Student: What surface of the target does the binder cover?

Tutor: The target is the acyl-coenzyme A thioesterase PaaI from Actinomycetota. The binder lies across a helix, neighbouring loops and the edge of a sheet. All structures and outcomes here come from modelling, with no experimental test behind them.

Student: The target sequence is: MQRDRASAALGMTVQVDEPGRAVVSMVVRDDMLNGFSITHGGMMFSLADTAFALACNEDDRVTVAAGADITFLKSTTAGQTLTATAVRRVISGRTGLYDVTVTDETGDAVAEFRGRSVITNRA

The starting binder, our first baseline, is: SSKERRAAFMIVSRVFENFAALVEREHPETVERYREALLEAIRNGDEERASEVLEAFLRFVSEALN

Predicted structure:
């Protein structure tokens, strides 16, 4: 079971997947990327982006990402467990705004991510 | 479940493209080969193969950036 999930290759586990809210955790592994801080930054972006994507999939309407940014607040190392918590801030018309906070196991914010979504036409 | 499987493939695809963006300019042919292999695994519903392809791709990215 664990080896059958593509998320297991990245150490990602979906804890919560609800309309407008998602929680995804990831264990940082030292054997995935050896590339210094770029490896950790890319993994944090991917973790936050995954949580954002789950949170913005709120109903049957097709929702696409229209942009995102991330701010790194604290360095992370292999062996840590990082948790991304994505929440909807607002939907105005077809535009959604979502915040993702990535925390380490002590609860410290290590990154903040903001994603903008667009609900596409439904014919 | 179908929902869990779809989520797993979405996650793998998003992670792949996030890292592909770091190396695609300098390694477009290699990135495309990995993309094709990943898409084939997804079409076949082969979660284990998709995971293997992503792992191999991330090792390539690590080496390319070092």
């Amino acid at each position: 079971m664990q080896r059958d999930r593509a998320s297991a290759a990245l150490g990602m586990t979906v804890q919560v997947d609800e309309p407008g809210r998602a929680v995804v955790s990831m264990v940082v592994r030292d054997d995935m990327l050896n590339g210094f801080s770029i490896t950790h930054g890319g993994m944090m972006f991917s973790l936050a982006d995954t949580a954002f994507a789950l949170a913005c999939n709120e109903d049957d309407r097709v929702t696409v990402a229209a942009g995102a940014d991330i701010t790194f607040l604290k360095s992370t190392t292999a062996g840590q467990t990082l948790t991304a918590t994505a929440v909807r801030r607002v939907i105005s018309g077809r535009t959604g705004l979502y915040d993702v906070t990535v925390t380490d196991e002590t609860g410290d914010a290590v990154a903040e991510f903001r994603g903008r979504s667009v609900i596409t036409n439904r014919a | 479940s179908s929902k869990e499987r779809r989520a797993a493939f979405m996650i793998v695809s998003r992670v792949f493209e996030n890292f592909a963006a770091l190396v695609e300019r300098e390694h477009p042919e290699t990135v495309e080969r990995y993309r094709e292999a990943l898409l084939e695994a997804i079409r076949n519903g082969d979660e284990e193969r998709a995971s293997e392809v992503l792992e191999a791709f991330l090792r390539f990215v690590s080496e390319a950036l070092n």

What does Glu48Phe do? This glutamate, in the binder's third helix, has no steady target contact.

Tutor: The variant is predicted to bind about as tightly as the baseline, which stays. Phenylalanine finds no lasting partner either.

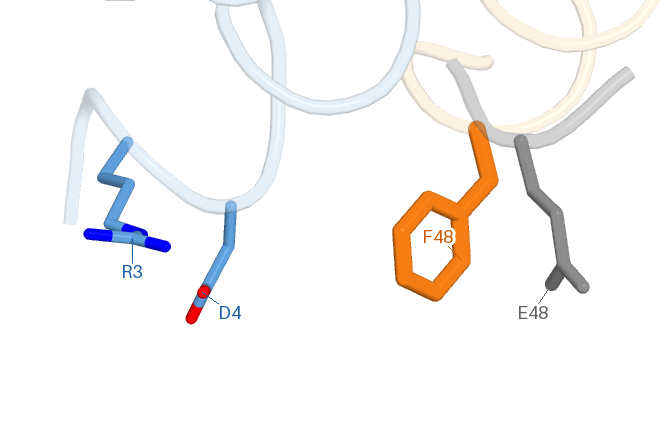
Glu48Phe near target Arg3 and Asp4, with the old side chain gray, the new one orange and target residues blue. The close-ups each come from a single predicted structure, whose polar contacts are dashed; some don't hold up in repeat predictions, and the text doesn't count them.

Student: And Leu39Glu + Leu54Ile? Leu39, in the second helix, makes no steady contact, while Leu54, in the third, rests on target Leu10.

Tutor: This pair is predicted to bind more tightly and becomes the baseline. Ile54 still meets target Leu10, and Glu39 has no partner. Binder Phe9 now touches target Ala6, and binder Ser51 hydrogen-bonds to the backbone of target Arg5. The loop may fit better, but neither change can be credited alone.

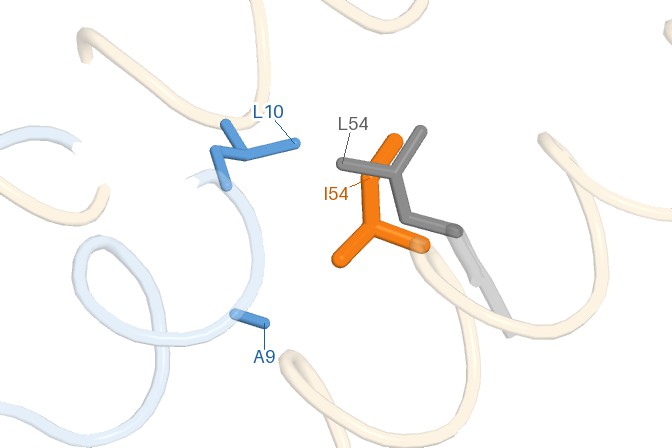
Leu54Ile beside target Ala9 and Leu10.

Student: What about Val15Thr, in the first helix, where valine touches target Leu10 and Ser46?

Tutor: Predicted binding hardly changes, so valine stays. Threonine, similar in shape, keeps the Leu10 contact but loses Ser46.

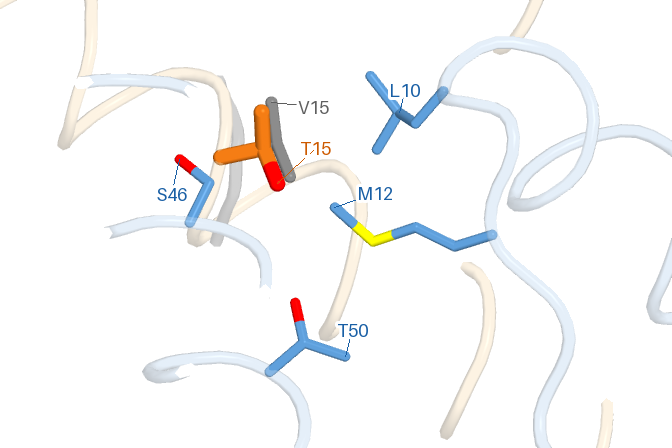
Val15Thr among target Leu10, Met12, Ser46 and Thr50.

Student: Ser51 lies against target Arg5 and bonds to its backbone. How does Ser51Asn fare?

Tutor: It is predicted to bind more tightly, and is carried forward. Asn51 hydrogen-bonds to the backbone of target Arg5 and Ala6 and touches Ala6 and Ala9. Its longer amide side chain probably reaches more of the exposed loop.

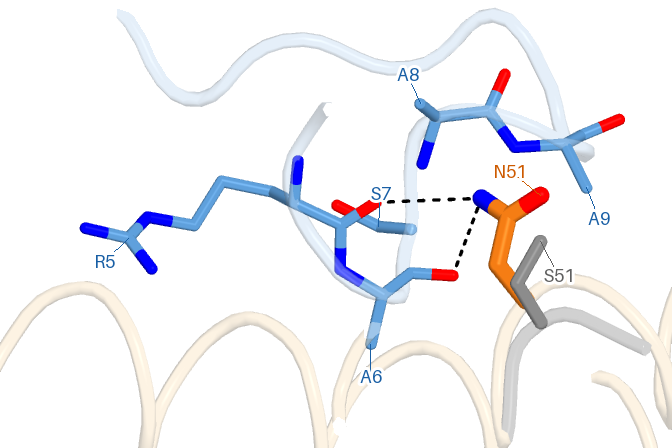
Ser51Asn along the target loop from Arg5 to Ala9.

Student: Further along the third helix, Leu58 only grazes target Leu10. What about Leu58His?

Tutor: The prediction is tighter binding, making this the baseline. Histidine contacts target Leu10, Asp31 and Met32, while binder Glu55 gains a hydrogen bond to Leu10's backbone. A flat, polar ring plausibly suits this border between greasy and charged surface.

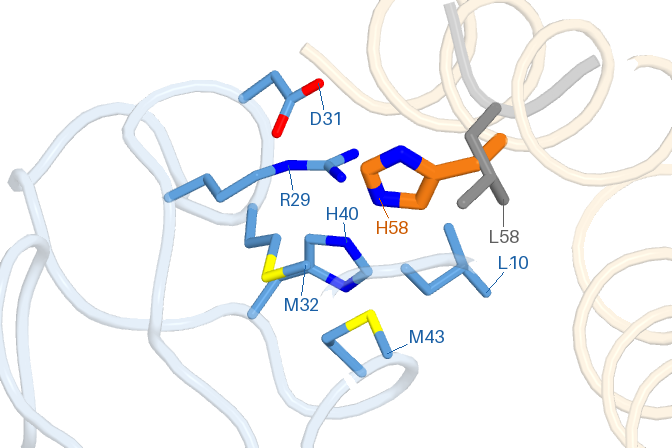
Leu58His with target Leu10, Arg29, Asp31 and Met32.

Student: Besides that bond, Glu55 leans on target Leu10 and forms a salt bridge with Arg29, though it sits near the like-charged Asp31. What does Glu55Val do?

Tutor: It is predicted to bind far more weakly and is dropped. The binder cannot be placed reliably, perhaps because valine supplies neither the salt bridge nor the side-chain hydrogen bond.

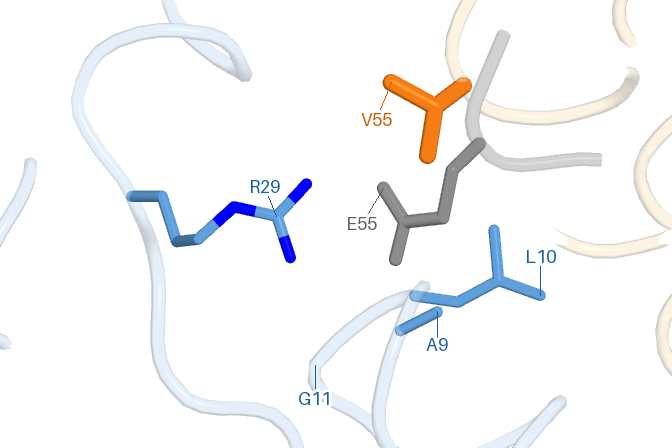
Glu55Val near target Leu10 and Arg29.

Student: And Arg59Asp, where the arginine just brushes target Asp31?

Tutor: Expected binding is much the same, and the baseline stands. Asp59 puts negative charge near target Asp31, but this marginal position seems to tolerate it.

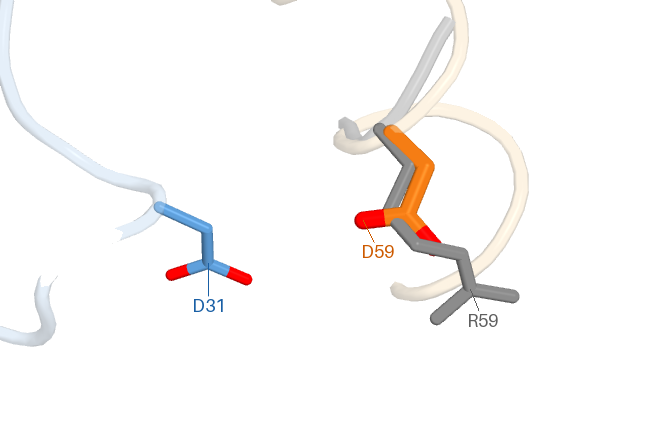
Arg59Asp beside target Asp31.

Student: What about Met10Tyr + Glu55Ser? Met10, in the first helix, covers target Ala53, Leu54 and Asn57, and Glu55 pairs with target Arg29.

Tutor: This variant is predicted to bind much more weakly, with no dependable placement, and is discarded. Losing the glutamate could be enough, so tyrosine cannot be judged separately.

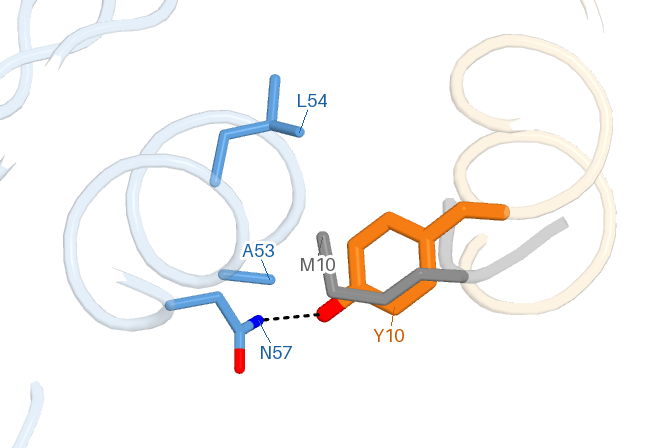
Met10Tyr by target Ala53, Leu54 and Asn57.

Student: Binder Ile11 sits against target Thr50. How does Ile11Thr do?

Tutor: Far weaker binding is predicted, so isoleucine stays. Threonine still touches Thr50, and the small shifts elsewhere don't explain so large a loss. Burying a smaller, more polar side chain may be the cost.

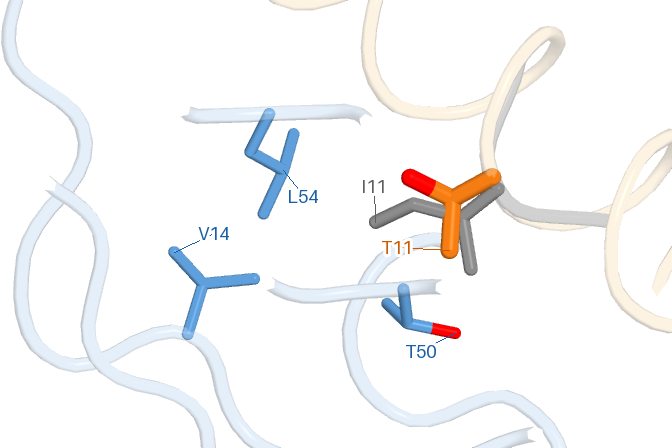
Ile11Thr with target Val14, Thr50 and Leu54.

Student: And Glu4Lys + Ile11Lys? Glu4 skims target Asp4, and Ile11 meets target Thr50.

Tutor: The pair is predicted to bind far more weakly and is not kept. No trustworthy arrangement emerges. A charge in Ile11's largely nonpolar surroundings is a likely cause, though the changes are not separated.

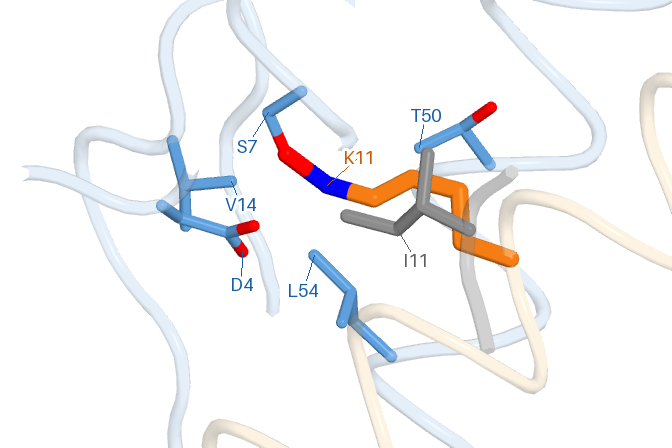
Ile11Lys with target Val14, Thr50 and Leu54.

Student: Leu22, late in the first helix, lightly touches target Gly42. What does Leu22Tyr give?

Tutor: Much weaker predicted binding, so leucine remains. Tyrosine reaches target His40 and Gly42, but added contacts don't account for a loss. The ring may be too bulky so close to the target's backbone.

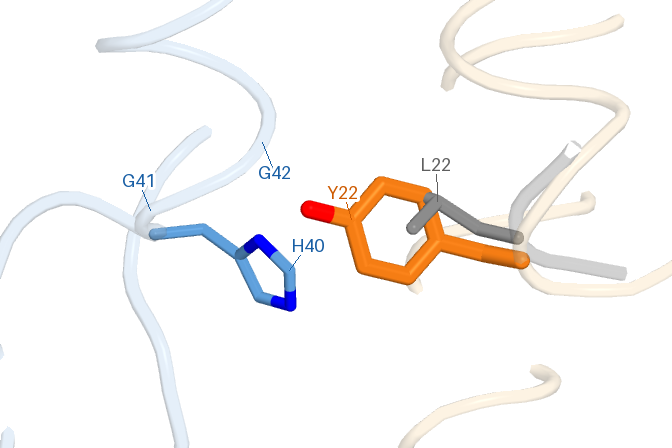
Leu22Tyr against target His40, Gly41 and Gly42.

Student: What about Met10Ile + Glu47Val? Met10 spans target Ala53, Leu54 and Asn57, while Glu47, in the third helix, has no steady partner.

Tutor: Together they are predicted to bind more tightly, and both enter the baseline. Ile10 keeps target Ala53 and Leu54, Val47 meets target Ser7, and binder Lys3 hydrogen-bonds to the backbone of target Asp17. Compact nonpolar side chains may seat the helices better, though either change could be responsible.

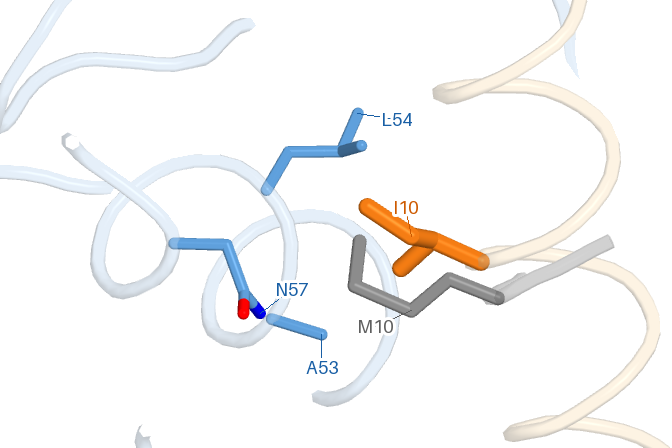
Met10Ile by target Ala53, Leu54 and Asn57.

Student: Ile11 now touches target Met12 and Thr50, and Glu55 holds target Leu10 and Arg29. What of Ile11Val + Glu55Leu?

Tutor: Predicted binding is far weaker, and neither is retained. Val11 contacts target Thr50 and Leu54, while Leu55 merely skims target Ala8. The salt bridge disappears, as do hydrogen bonds from binder Asn18, His58 and Ser62. Losing glutamate could explain this without implicating valine.

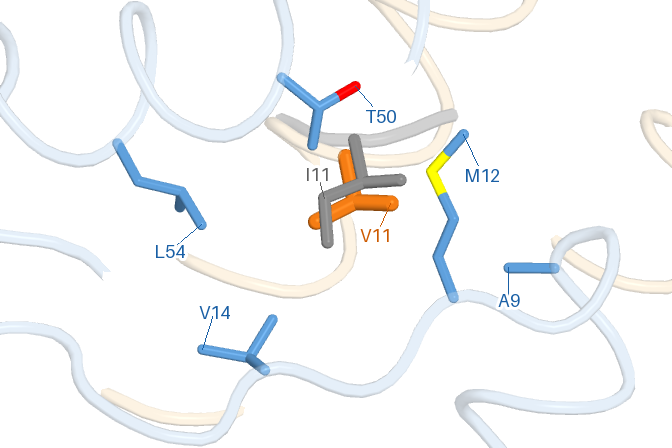
Ile11Val with target Met12, Thr50 and Leu54.

Student: And Glu55Arg alone, replacing that same partner of target Leu10 and Arg29?

Tutor: It is predicted to bind much more weakly, so glutamate stays. Arg55 lies against target Ala9 instead, and binder His58 loses its contact with target Leu10 and its bond to Asp31. Every replacement tried here removes the negative charge, which suggests that pairing with Arg29 matters.

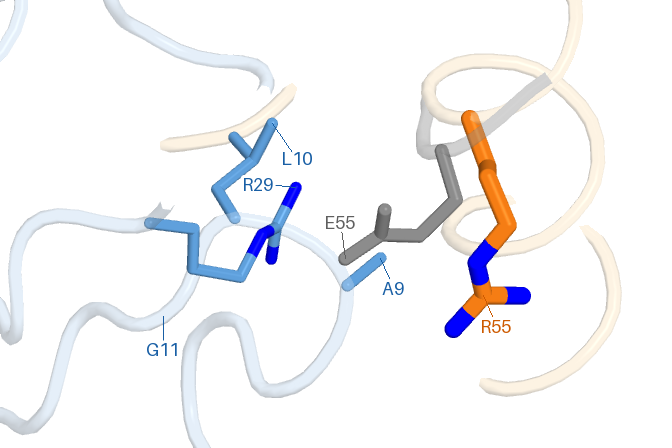
Glu55Arg near target Ala9, Leu10 and Arg29.

Student: What about Ile11Tyr + Arg14Met? Ile11 meets target Met12 and Thr50, and Arg14 forms a salt bridge with target Asp49 while touching Ala53.

Tutor: The variant is predicted to bind far more weakly and is set aside. Its position on the target is uncertain. Crowding by tyrosine, loss of the salt bridge, or both could be to blame.

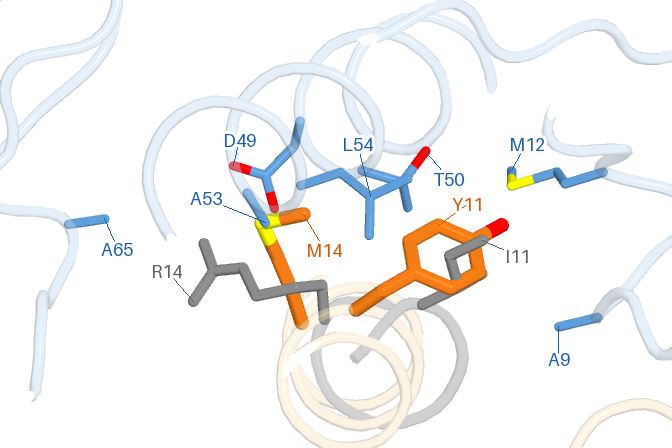
Ile11Tyr + Arg14Met laid onto the earlier design's pose, with target Met12, Asp49, Thr50 and Ala53.

Student: Ser62, in the third helix, hydrogen-bonds to the backbone of target Asp31. What does Ser62Asn do?

Tutor: No real difference in binding is predicted, and serine stays. Asparagine makes the same bond, so either polar side chain appears adequate.

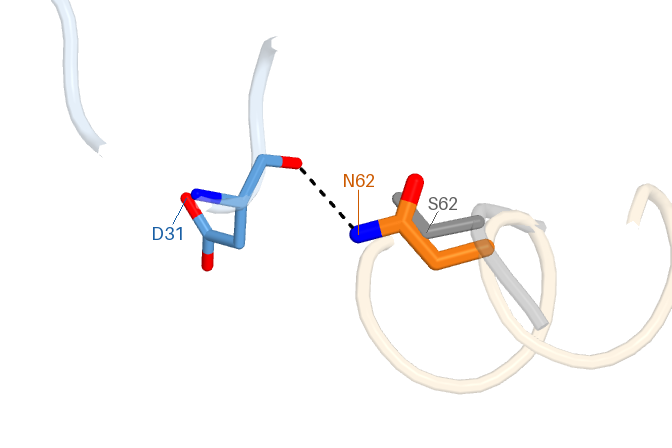
Ser62Asn beside target Asp31.

Student: And Val12Pro + Arg25Gly, both in the first helix? Val12 grazes target Ala9, and Arg25 has no steady contact.

Tutor: They are predicted to bind far more weakly and are dropped. Neither new residue holds the target, and binder Asn18 loses its bond to target Ser46. Proline and glycine both tend to destabilize helices, so the damage may lie in the binder's fold.

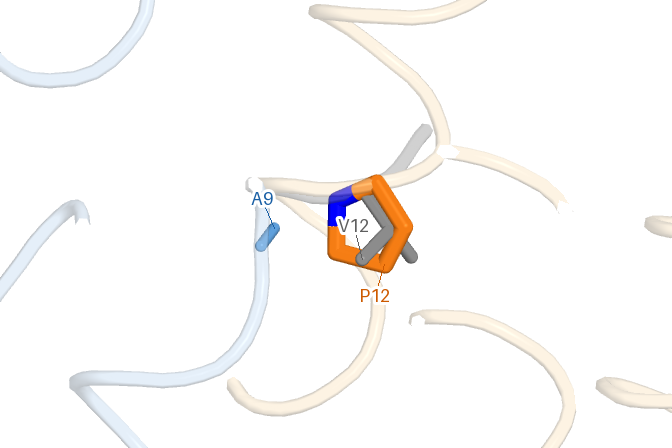
Val12Pro near target Ala9.

Student: Binder Ala7 sits just within reach of target Val14, Asp17 and Leu54. How does Ala7Met fare?

Tutor: Weaker binding is predicted, so alanine remains. Methionine presses on those residues, but binder Lys3 loses target Asp17 and binder Ile10 loses target Ala53. The larger side chain may wedge the helix away.

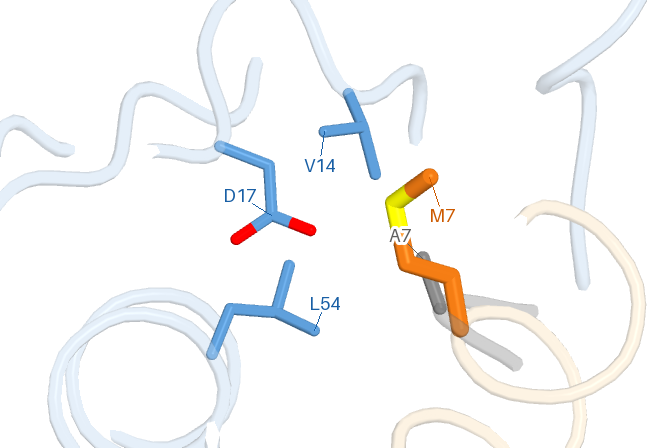
Ala7Met with target Val14, Asp17 and Leu54.

Student: What about Ile11Met + Asn18Ala? Ile11 touches target Met12 and Thr50, while Asn18 lies on target Phe45 and hydrogen-bonds to Ser46 and Asp49.

Tutor: This pair is predicted to bind much more weakly and is not adopted. Met11 keeps isoleucine's contacts and adds target Val14, but Ala18 only brushes target Ser46. The missing hydrogen bonds are a plausible cause, though methionine may contribute.

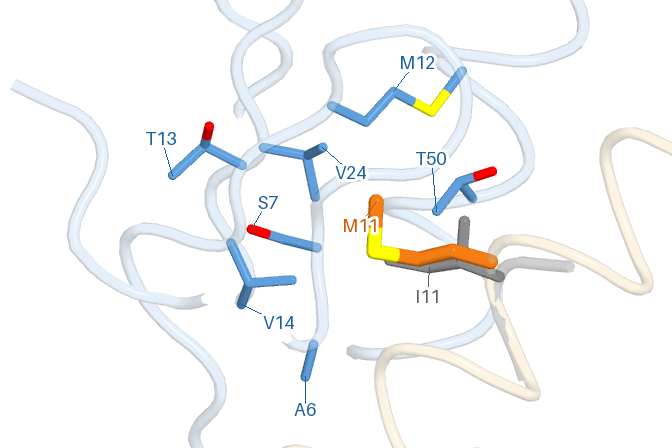
Ile11Met with target Met12, Val14 and Thr50.

Student: Which design is best overall?

Tutor: The one carrying Met10Ile + Leu39Glu + Glu47Val + Ser51Asn + Leu54Ile + Leu58His, which is predicted to bind far more tightly than the start, with a confidently modelled interface.

Its sequence is: SSKERRAAFIIVSRVFENFAALVEREHPETVERYREALEEAIRNGDVERANEVIEAFHRFVSEALN

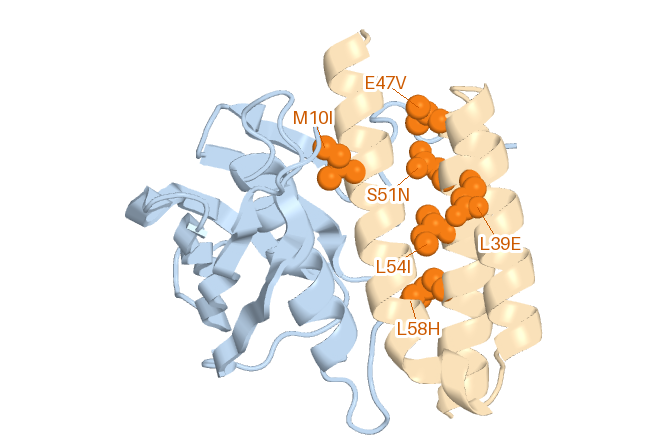
The final complex, with the target pale blue, the binder pale orange and side chains that differ from the start as orange spheres.

Student: So what does this target want from a binder?

Tutor: On the binder's first helix, the predictions favor isoleucines at 10 and 11, covering target Ala53, Leu54, Met12 and Thr50. Beside them, Arg14 pairs with target Asp49 and Asn18 bonds to target Ser46 and Asp49, although neither was changed alone.

On the third helix, they favor Asn51 against the target's loop backbone, an acidic Glu55 facing target Arg29, His58 between target Leu10 and Asp31, and serine or asparagine at 62. They argue against losing the negative charge at 55, putting a polar residue at 11, adding bulk at 7 or 22, and placing helix breakers in the first helix.